# Editing a minibinder against an Acinetobacter flavodoxin-like domain

A tyrosine sits in one of the loops of this target, a flavodoxin-like domain-containing protein from Acinetobacter, offering a binder a broad aromatic face. Nearby loops are rich in serine, threonine and glycine. The starting design, a 67-residue minibinder, met this surface with two helices.

Target sequence: MNILVTYASMTGTAEFVSEELHDQLEGMGLSSTLLDMGDLDIEQIKAFDKVIICSSSYGAGDVPSNGAKFYKALTEAQLDLSSIDFAVCGIGDGSYVHTFCGAAKKFQAALQQAKANEFSEALFHDCRKDDEPEVKAVEWVTDIFAGCPT

Starting binder: SEKEEFRNAAKDYVEKLAAKYPELLDDLYSIGEGYNVEVDRDPGFDKDAKLAEVKKALDAPVAAAQQ

Co-folded model of the target and the binder:
């Protein structure tokens, strides 16, 4: 199984979480590729069996800037990503109830619109309740891939 | 802590603007949330500088709506 972990972050929050996810997946014997979403071309995702999107919440009413190219490609192309399995990890602030994890939810919706299959319930982390999003994310992927053969 | 003081002050400013400009609530909330999430991993964090930065970002959609 070949897994892409890709992140969108303004100052490194989702990058740190994604680094910990990548390390955990490799520690479990799974093949993982970690990629800055700003370096991701949309055609590259078809080389992977599963894609994990990790995004912090956005400033200025959009996705983080390093995710903007990939997000635009997801929403503007006539895409068929039905061969792609994805999961989403969002990092937000629950006191902002109307926009909670809005960037992660935008990626989730765009992938679903492109016919991709969401293979696990998304993780939406609230920085007001817990300041260790990477710990929760590692637990999440550990549960998803428990007993998975190497 | 200064990060906690930032988050509370930023939220207060967002709520003040959202009460006055309810049509901008989602824009104001999304800006405030983005700054709050990123503060924990900001190695150069300065509370006063960051608060000025977020207030300027929050004032932009208000100024655009008033033209």
């Amino acid at each position: 199984m070949n897994i892409l972990v890709t992140y969108a972050s303004m100052t490194g929050t989702a990058e740190f979480v994604s680094e910990e996810l990548h390390d955990q997946l490799e520690g479990m014997g799974l093949s993982s590729t970690l990629l800055d979403m700003g370096d991701l071309d949309i055609e590259q995702i078809k080389a992977f069996d599963k894609v994990i999107i990790c995004s912090s919440s956005y400033g200025a009413g959009d996705v983080p800037s390093n995710g903007a190219k990939f997000y635009k490609a997801l929403t503007e192309a006539q895409l068929d990503l039905s061969s792609i399995d994805f999961a989403v990890c969002g990092i937000g602030d629950g006191s902002y109830v109307h926009t909670f994890c809005g960037a992660a939810k935008k990626f989730q919706a765009a992938l679903q619109q492109a016919k991709a299959n969401e293979f696990s319930e998304a993780l939406f982390h609230d920085c007001r309740k817990d300041d260790e999003p990477e710990v929760k994310a590692v637990e999440w992927v550990t549960d998803i891939f428990a007993g998975c053969p190497t | 802590s200064e990060k906690e003081e930032f988050r509370n002050a930023a939220k207060d400013y967002v709520e003040k603007l959202a009460a006055k400009y309810p049509e901008l609530l989602d824009d104001l909330y999304s800006i405030g949330e983005g700054y709050n999430v990123e503060v924990d991993r900001d190695p150069g964090f300065d509370k006063d500088a960051k608060l000025a930065e977020v207030k300027k970002a929050l004032d932009a959609p208000v100024a655009a709506a008033q033209q």

All structures and outcomes here were computed, with each edit's effect inferred from a predicted interface, not measured.

That tyrosine, the target's Tyr96, touched both binder helices. The second helix also brought the binder's Glu33, Val37 and Glu38 against the neighbouring loops. Every edit below is in the binder, and each variant was built on and compared with the reference, the best design up to that point.

## 1. Lys11→Arg and Glu38→Ile

Predicted binding dropped with these two edits, and the variant had no reliable placement on the target. Glu38 had hydrogen-bonded to the target's Thr11, Thr13 and Ser56 and to nearby backbone, which isoleucine's side chain cannot do. That seems a likelier cause than exchanging one positive residue for another beside target Tyr96.

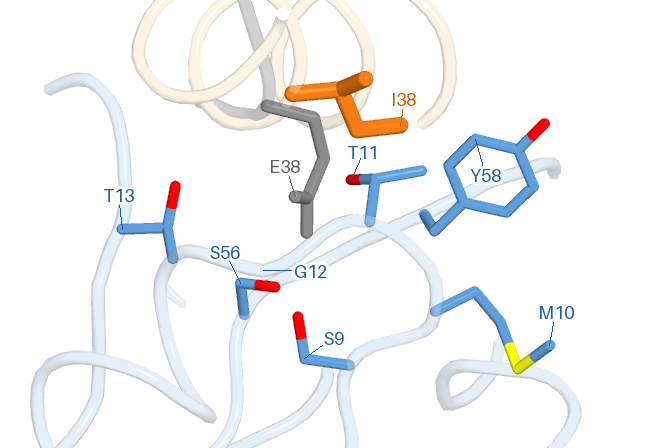
Glu38→Ile beside target Met10, Thr11, Thr13 and Ser56, with the old side chain gray, the new one orange and target residues blue. Dashes in these pictures mark polar contacts in a single prediction; the text goes by what most predictions agree on, which may be fewer bonds.

## 2. Lys11→Pro and Leu25→Glu

The model estimated that this pair left binding about the same, so the reference stayed. Proline gave up the lysine's hydrogen bond to the backbone of target Ser95 but rested against Ser95 and Tyr96. Glu25 kept the leucine's contact with target His98 and added a hydrogen bond. Neither original side chain looked essential.

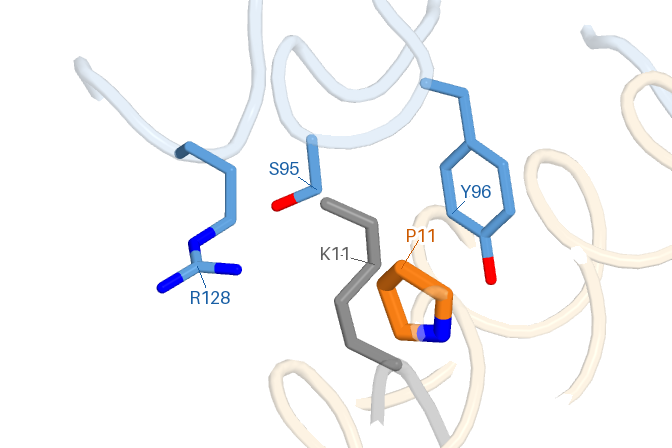
Lys11→Pro near target Ser95, Tyr96 and Arg128.

## 3. Leu25→Glu and Asn36→Val

This variant's predicted grip was no tighter or looser than before, and it was set aside. Glu25 again lay against target His98. Val36 traded the asparagine's hydrogen bond to target Asp93 for packing against Asp93 and Tyr96, apparently an even exchange.

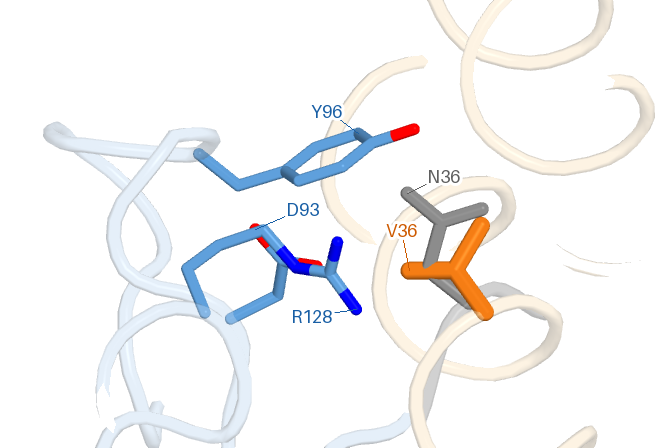
Asn36→Val near target Asp93, Tyr96 and Arg128.

## 4. Asn36→Tyr and Arg41→Tyr

With these two tyrosines, predicted binding fell. Tyr36 lost the hydrogen bond to target Asp93 and spread across Asp93, Tyr96 and Arg128, while Tyr41 touched target Gly12, Thr13 and Phe16 just as arginine had. Since valine had managed without that bond, bulk at position 36 may have been the trouble, though either edit could be responsible.

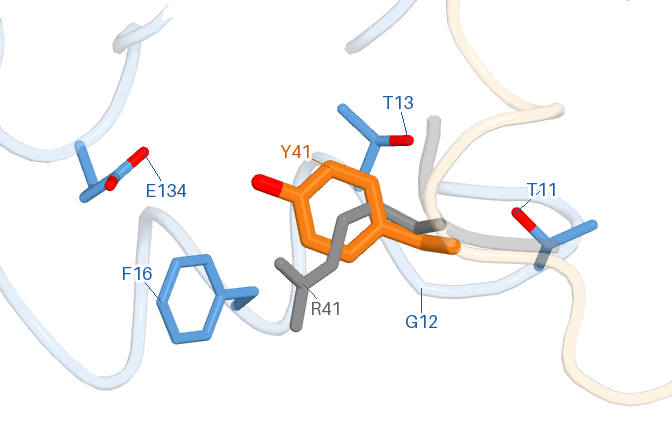
Arg41→Tyr near target Gly12, Thr13 and Phe16.

## 5. Tyr29→Lys and Glu33→Met

The model estimated that these edits greatly diminished binding, and it could not settle on a complex. Glu33 had hydrogen-bonded to the target's Ser57 and Thr99 and the backbone of Asp93 and Cys101. Methionine has similar reach but no carboxylate to accept those bonds. Replacing the ring of Tyr29, which had lain against target Tyr96, His98 and Thr99, may have added to the loss.

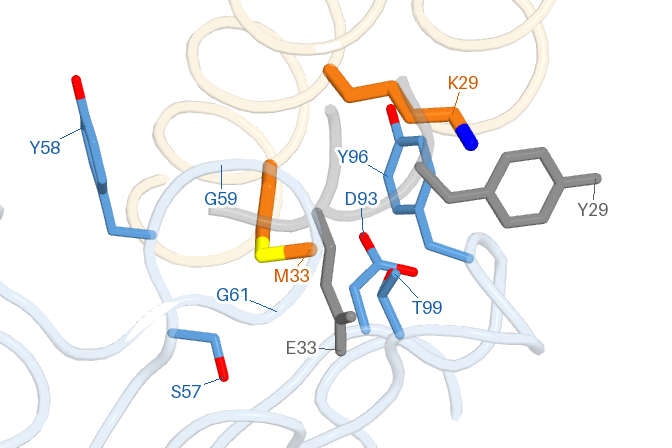
Glu33→Met and Tyr29→Lys near target Ser57, Asp93, Tyr96 and Thr99.

## 6. Arg7→Gln and Ala10→Glu

The modelled grip of this variant was far looser, with no dependable binding position. Arg7 had only grazed target Cys127 and Arg128, and Ala10 had only grazed target Tyr96. Such light contacts do not explain so large a change.

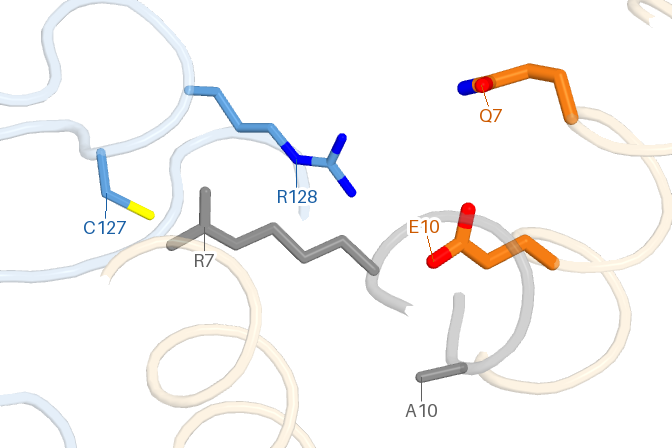
Arg7→Gln and Ala10→Glu, laid onto the earlier design's pose, near target Cys127 and Arg128.

## 7. Lys11→Met and Glu33→Ser

Given these edits, predicted binding dropped steeply, and the binder's placement became uncertain. Serine is polar, but probably too short to span the target's loops as Glu33 had. Position 11 had already accepted proline, so suspicion fell mainly on the lost glutamate.

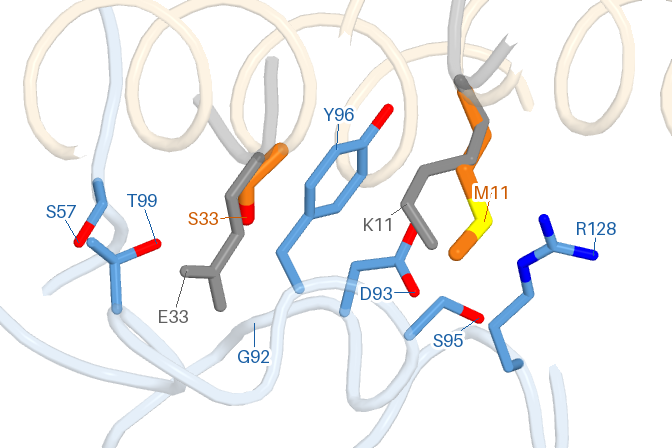
Glu33→Ser and Lys11→Met near target Ser57, Asp93, Ser95, Tyr96 and Thr99.

## 8. Asn8→Glu and Asn36→Ser

The model estimated that this pair greatly boosted binding, and both edits entered the reference. Glu8 turned a hydrogen bond with target Arg128 into a salt bridge. Ser36 kept the hydrogen bond to target Asp93 and also packed against it, suggesting that a small hydroxyl suited the spot. The gain could have come from either edit.

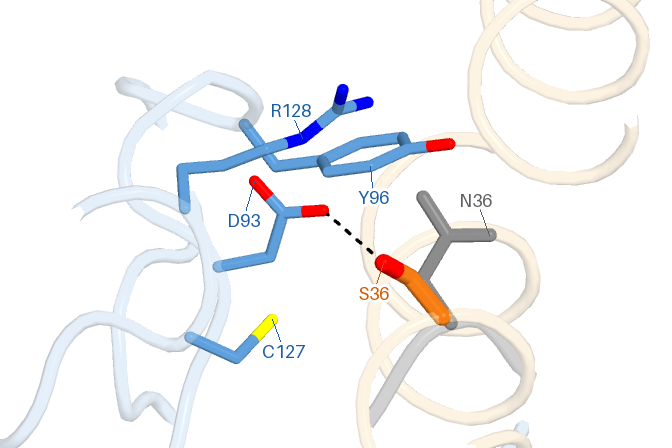
Asn36→Ser near target Asp93, Tyr96, Cys127 and Arg128.

## 9. Val37→Leu and Arg41→Leu

The double-leucine variant's predicted grip was much looser. Leu37 still met target Ile91 and Gly92, but left Thr13 and reached Cys127, as though too long for the valine's place. Leu41 kept target Thr13 while losing Phe16 and the salt bridge that Arg41 made to target Glu134 in this reference.

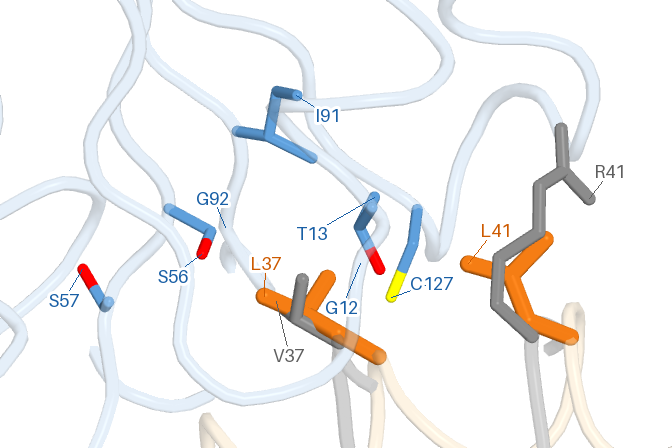
Val37→Leu and Arg41→Leu near target Thr13, Ile91, Gly92 and Cys127.

## 10. Glu8→Asn and Lys11→Tyr

Predicted binding rose with these edits, and the variant became the reference. Asn8 returned to a hydrogen bond with target Arg128, so the salt bridge was evidently dispensable here. Tyr11 lost the lysine's backbone hydrogen bond to target Ser95 but packed against Ser95 and Tyr96. An aromatic ring plausibly suits that surface, although its effect was not isolated.

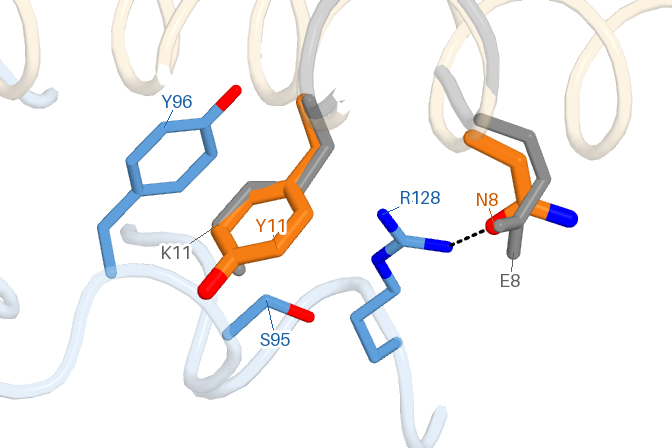
Lys11→Tyr and Glu8→Asn near target Ser95, Tyr96 and Arg128.

## 11. Phe6→Tyr and Tyr29→Gln

The model estimated that these edits strengthened binding, and both were carried forward. Position 6 had no lasting target contact before or after. Gln29 preserved the packing against target Tyr96, His98 and Thr99 and added a hydrogen bond to the His98 backbone, while the binder's Glu33 gained one to the backbone of target Phe100. These bonds may have outweighed the loss of the binder's Glu4 and Asp26 contacts with target Arg128 and Thr99, respectively.

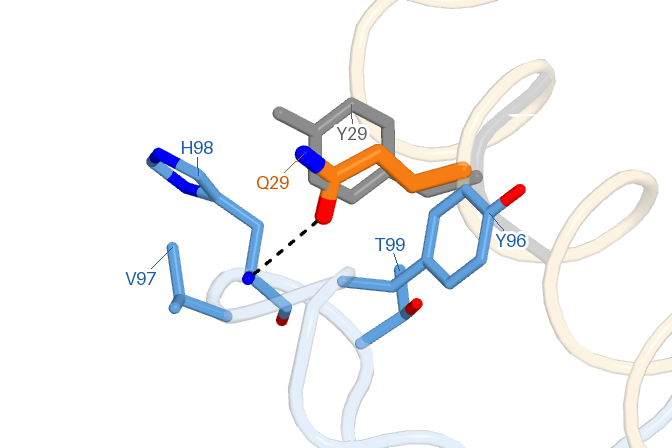
Tyr29→Gln near target Tyr96, His98 and Thr99.

## 12. Glu4→Asp and Val37→Met

This variant's computed grip was looser than before. Asp4 merely brushed target Arg128. Met37 still packed against target Ser56, Ile91 and Gly92, but lost the valine's packing and backbone hydrogen bond with Thr13. Next door, the binder's Glu38 lost its bonds to target Ser56 and the Thr13 backbone, suggesting that the longer side chain displaced its neighbour.

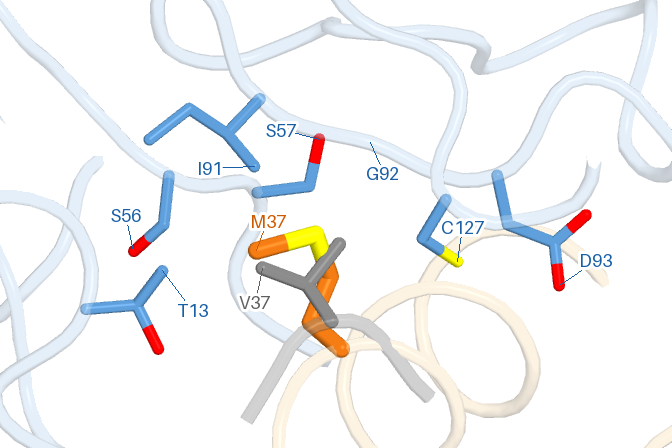
Val37→Met near target Thr13, Ser56, Ile91 and Gly92.

## 13. Tyr35→Asp and Glu38→Ser

Predicted binding fell sharply with this pair, and no convincing complex emerged. Tyr35 had made no consistent target contact, whereas Glu38 had bonded to the target's Thr11, Thr13 and Ser56 and the backbone of Gly12 and Thr13. Such a cradle of hydroxyls and backbone amides suits a carboxylate, and serine probably could not fill it.

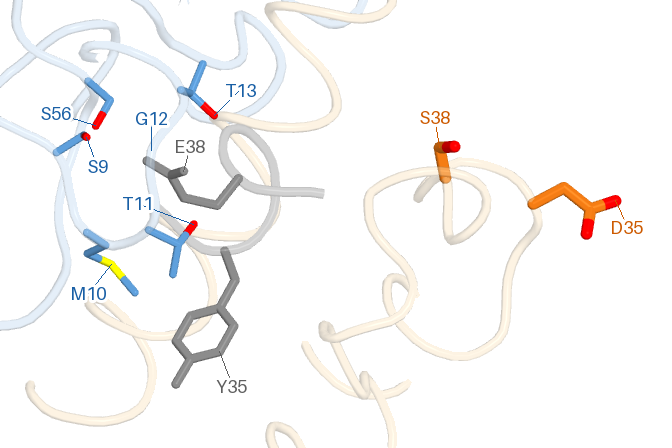
Glu38→Ser and Tyr35→Asp, laid onto the earlier design's pose, near target Thr11, Gly12, Thr13 and Ser56.

## 14. Glu33→Ile and Tyr35→Trp

The model estimated that these edits severely weakened binding, leaving the binder's position unresolved. Isoleucine could make none of Glu33's side-chain hydrogen bonds, while the other edit changed a residue with no regular target contact. Methionine, serine and isoleucine at position 33 had now all accompanied large predicted losses, pointing to the glutamate itself.

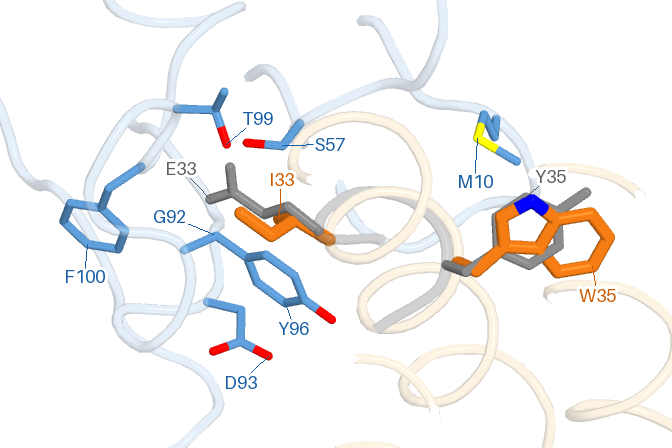
Glu33→Ile and Tyr35→Trp, laid onto the earlier design's pose, near target Ser57, Asp93, Tyr96 and Thr99.

## 15. Ser30→Asp and Ile31→Leu

Here the predicted grip loosened. Ser30 had hydrogen-bonded to the backbone of target Tyr58 and Gly59. Aspartate instead bonded to the Gly61 backbone and touched Gly59, Ala60 and Thr99, and the binder's Glu33 lost its bond to target Phe100. Leu31 met target Gly59 as isoleucine had, making position 30 the likelier culprit.

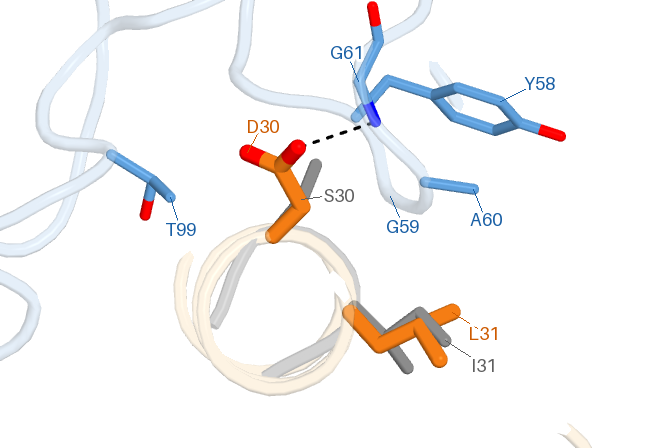
Ser30→Asp and Ile31→Leu near target Tyr58, Gly59, Ala60 and Gly61.

## 16. Ser36→Ile and Glu38→Ser

With both edits, predicted binding dropped a long way. Ser38 only touched target Thr11, keeping none of the glutamate's hydrogen bonds. Ile36 packed against target Asp93 and Tyr96 without bonding to Asp93, and the binder's Arg7 lost contacts with target Cys127 and Arg128. Valine had been tolerated at position 36, so the missing carboxylate probably mattered most.

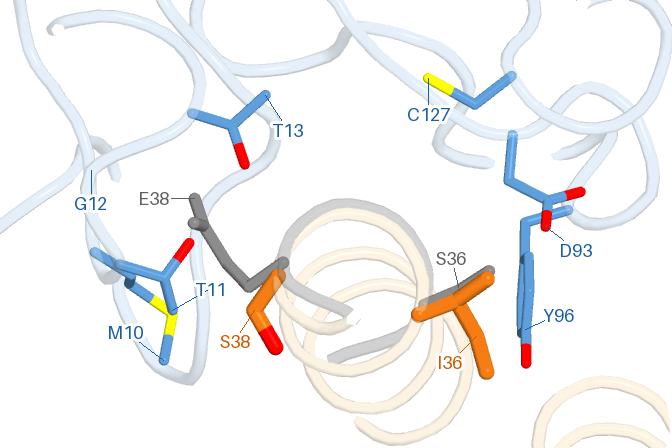
Glu38→Ser and Ser36→Ile near target Thr11, Thr13, Asp93 and Tyr96.

## 17. Tyr11→Phe and Arg41→Pro

The model estimated little change in binding from this pair, and the reference was kept. Phe11 packed against target Ser95 and Tyr96 as tyrosine had, suggesting the hydroxyl was optional. Pro41 lost the arginine's contacts with target Thr13 and Phe16. New salt bridges from the binder's Lys3 and Arg7 to target Asp131 may have compensated, though Arg7 gave up contacts with Cys127 and Arg128.

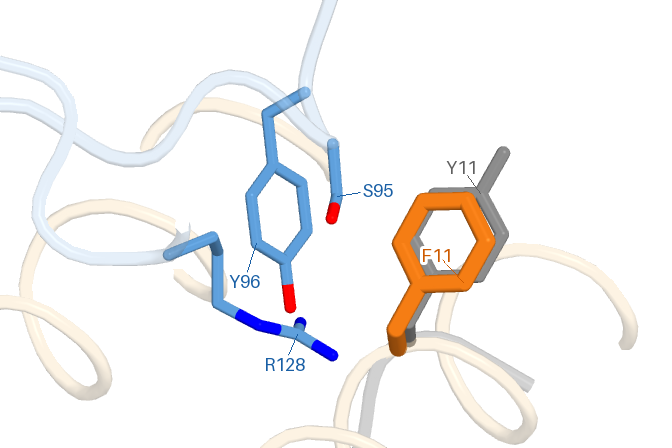
Tyr11→Phe near target Ser95, Tyr96 and Arg128.

## 18. Val14→Lys and Arg41→Ser

This variant's predicted grip was far looser than before. Ser41 lost target Phe16 but hydrogen-bonded to Thr13. Lys14 still touched target Tyr96, yet the binder's Leu25 and Gln29 both lost hold of target His98, and new contacts formed at target Tyr58 and Ala60. As position 41 had tolerated proline, the long, charged lysine may have shifted the binder.

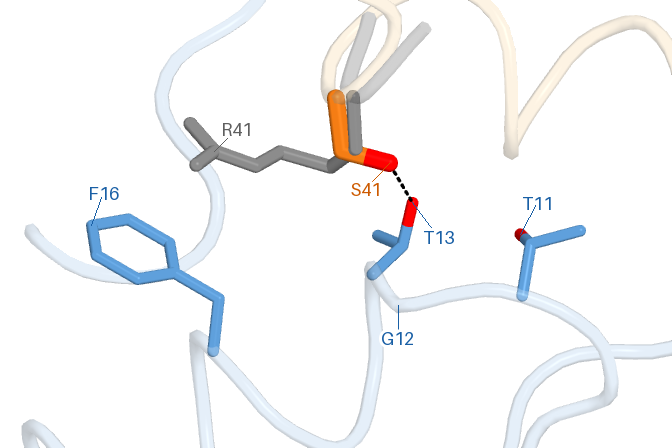
Arg41→Ser near target Gly12, Thr13 and Phe16.

## What this target wants

The best design overall was variant 11, with a confidently modelled interface and far stronger predicted binding than the start. It carried Phe6→Tyr, Lys11→Tyr, Tyr29→Gln and Asn36→Ser.

Final binder: SEKEEYRNAAYDYVEKLAAKYPELLDDLQSIGEGYSVEVDRDPGFDKDAKLAEVKKALDAPVAAAQQ

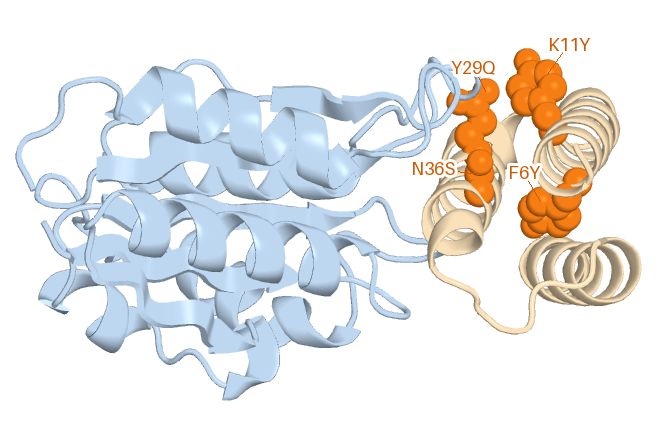
The whole final complex, with the target pale blue, the binder pale orange and side chains that differ from the start as orange spheres.

Above all, the predictions favored two binder glutamates: Glu33 among target Ser57, Thr99 and the surrounding backbone, and Glu38 against target Thr11, Gly12, Thr13 and Ser56. Between them, they favored a compact valine at binder position 37 and a serine at 36, bonding to target Asp93. Binder Ser30 suited the backbone of target Tyr58 and Gly59.

Around target Tyr96, the preferred binder had an aromatic ring at 11, a small hydrophobic residue at 14 and a glutamine at 29 reaching the backbone of target His98. Binder position 25 tolerated glutamate, position 8 served with asparagine or glutamate, and position 41 gave mixed results.

Because edits came in pairs, these preferences remain inferences. The predictions argued most consistently against replacing either key glutamate or lengthening binder residue 37. More tentatively, they disfavored bulk at 36, aspartate at 30, lysine at 14 and changing Arg7 and Ala10 together.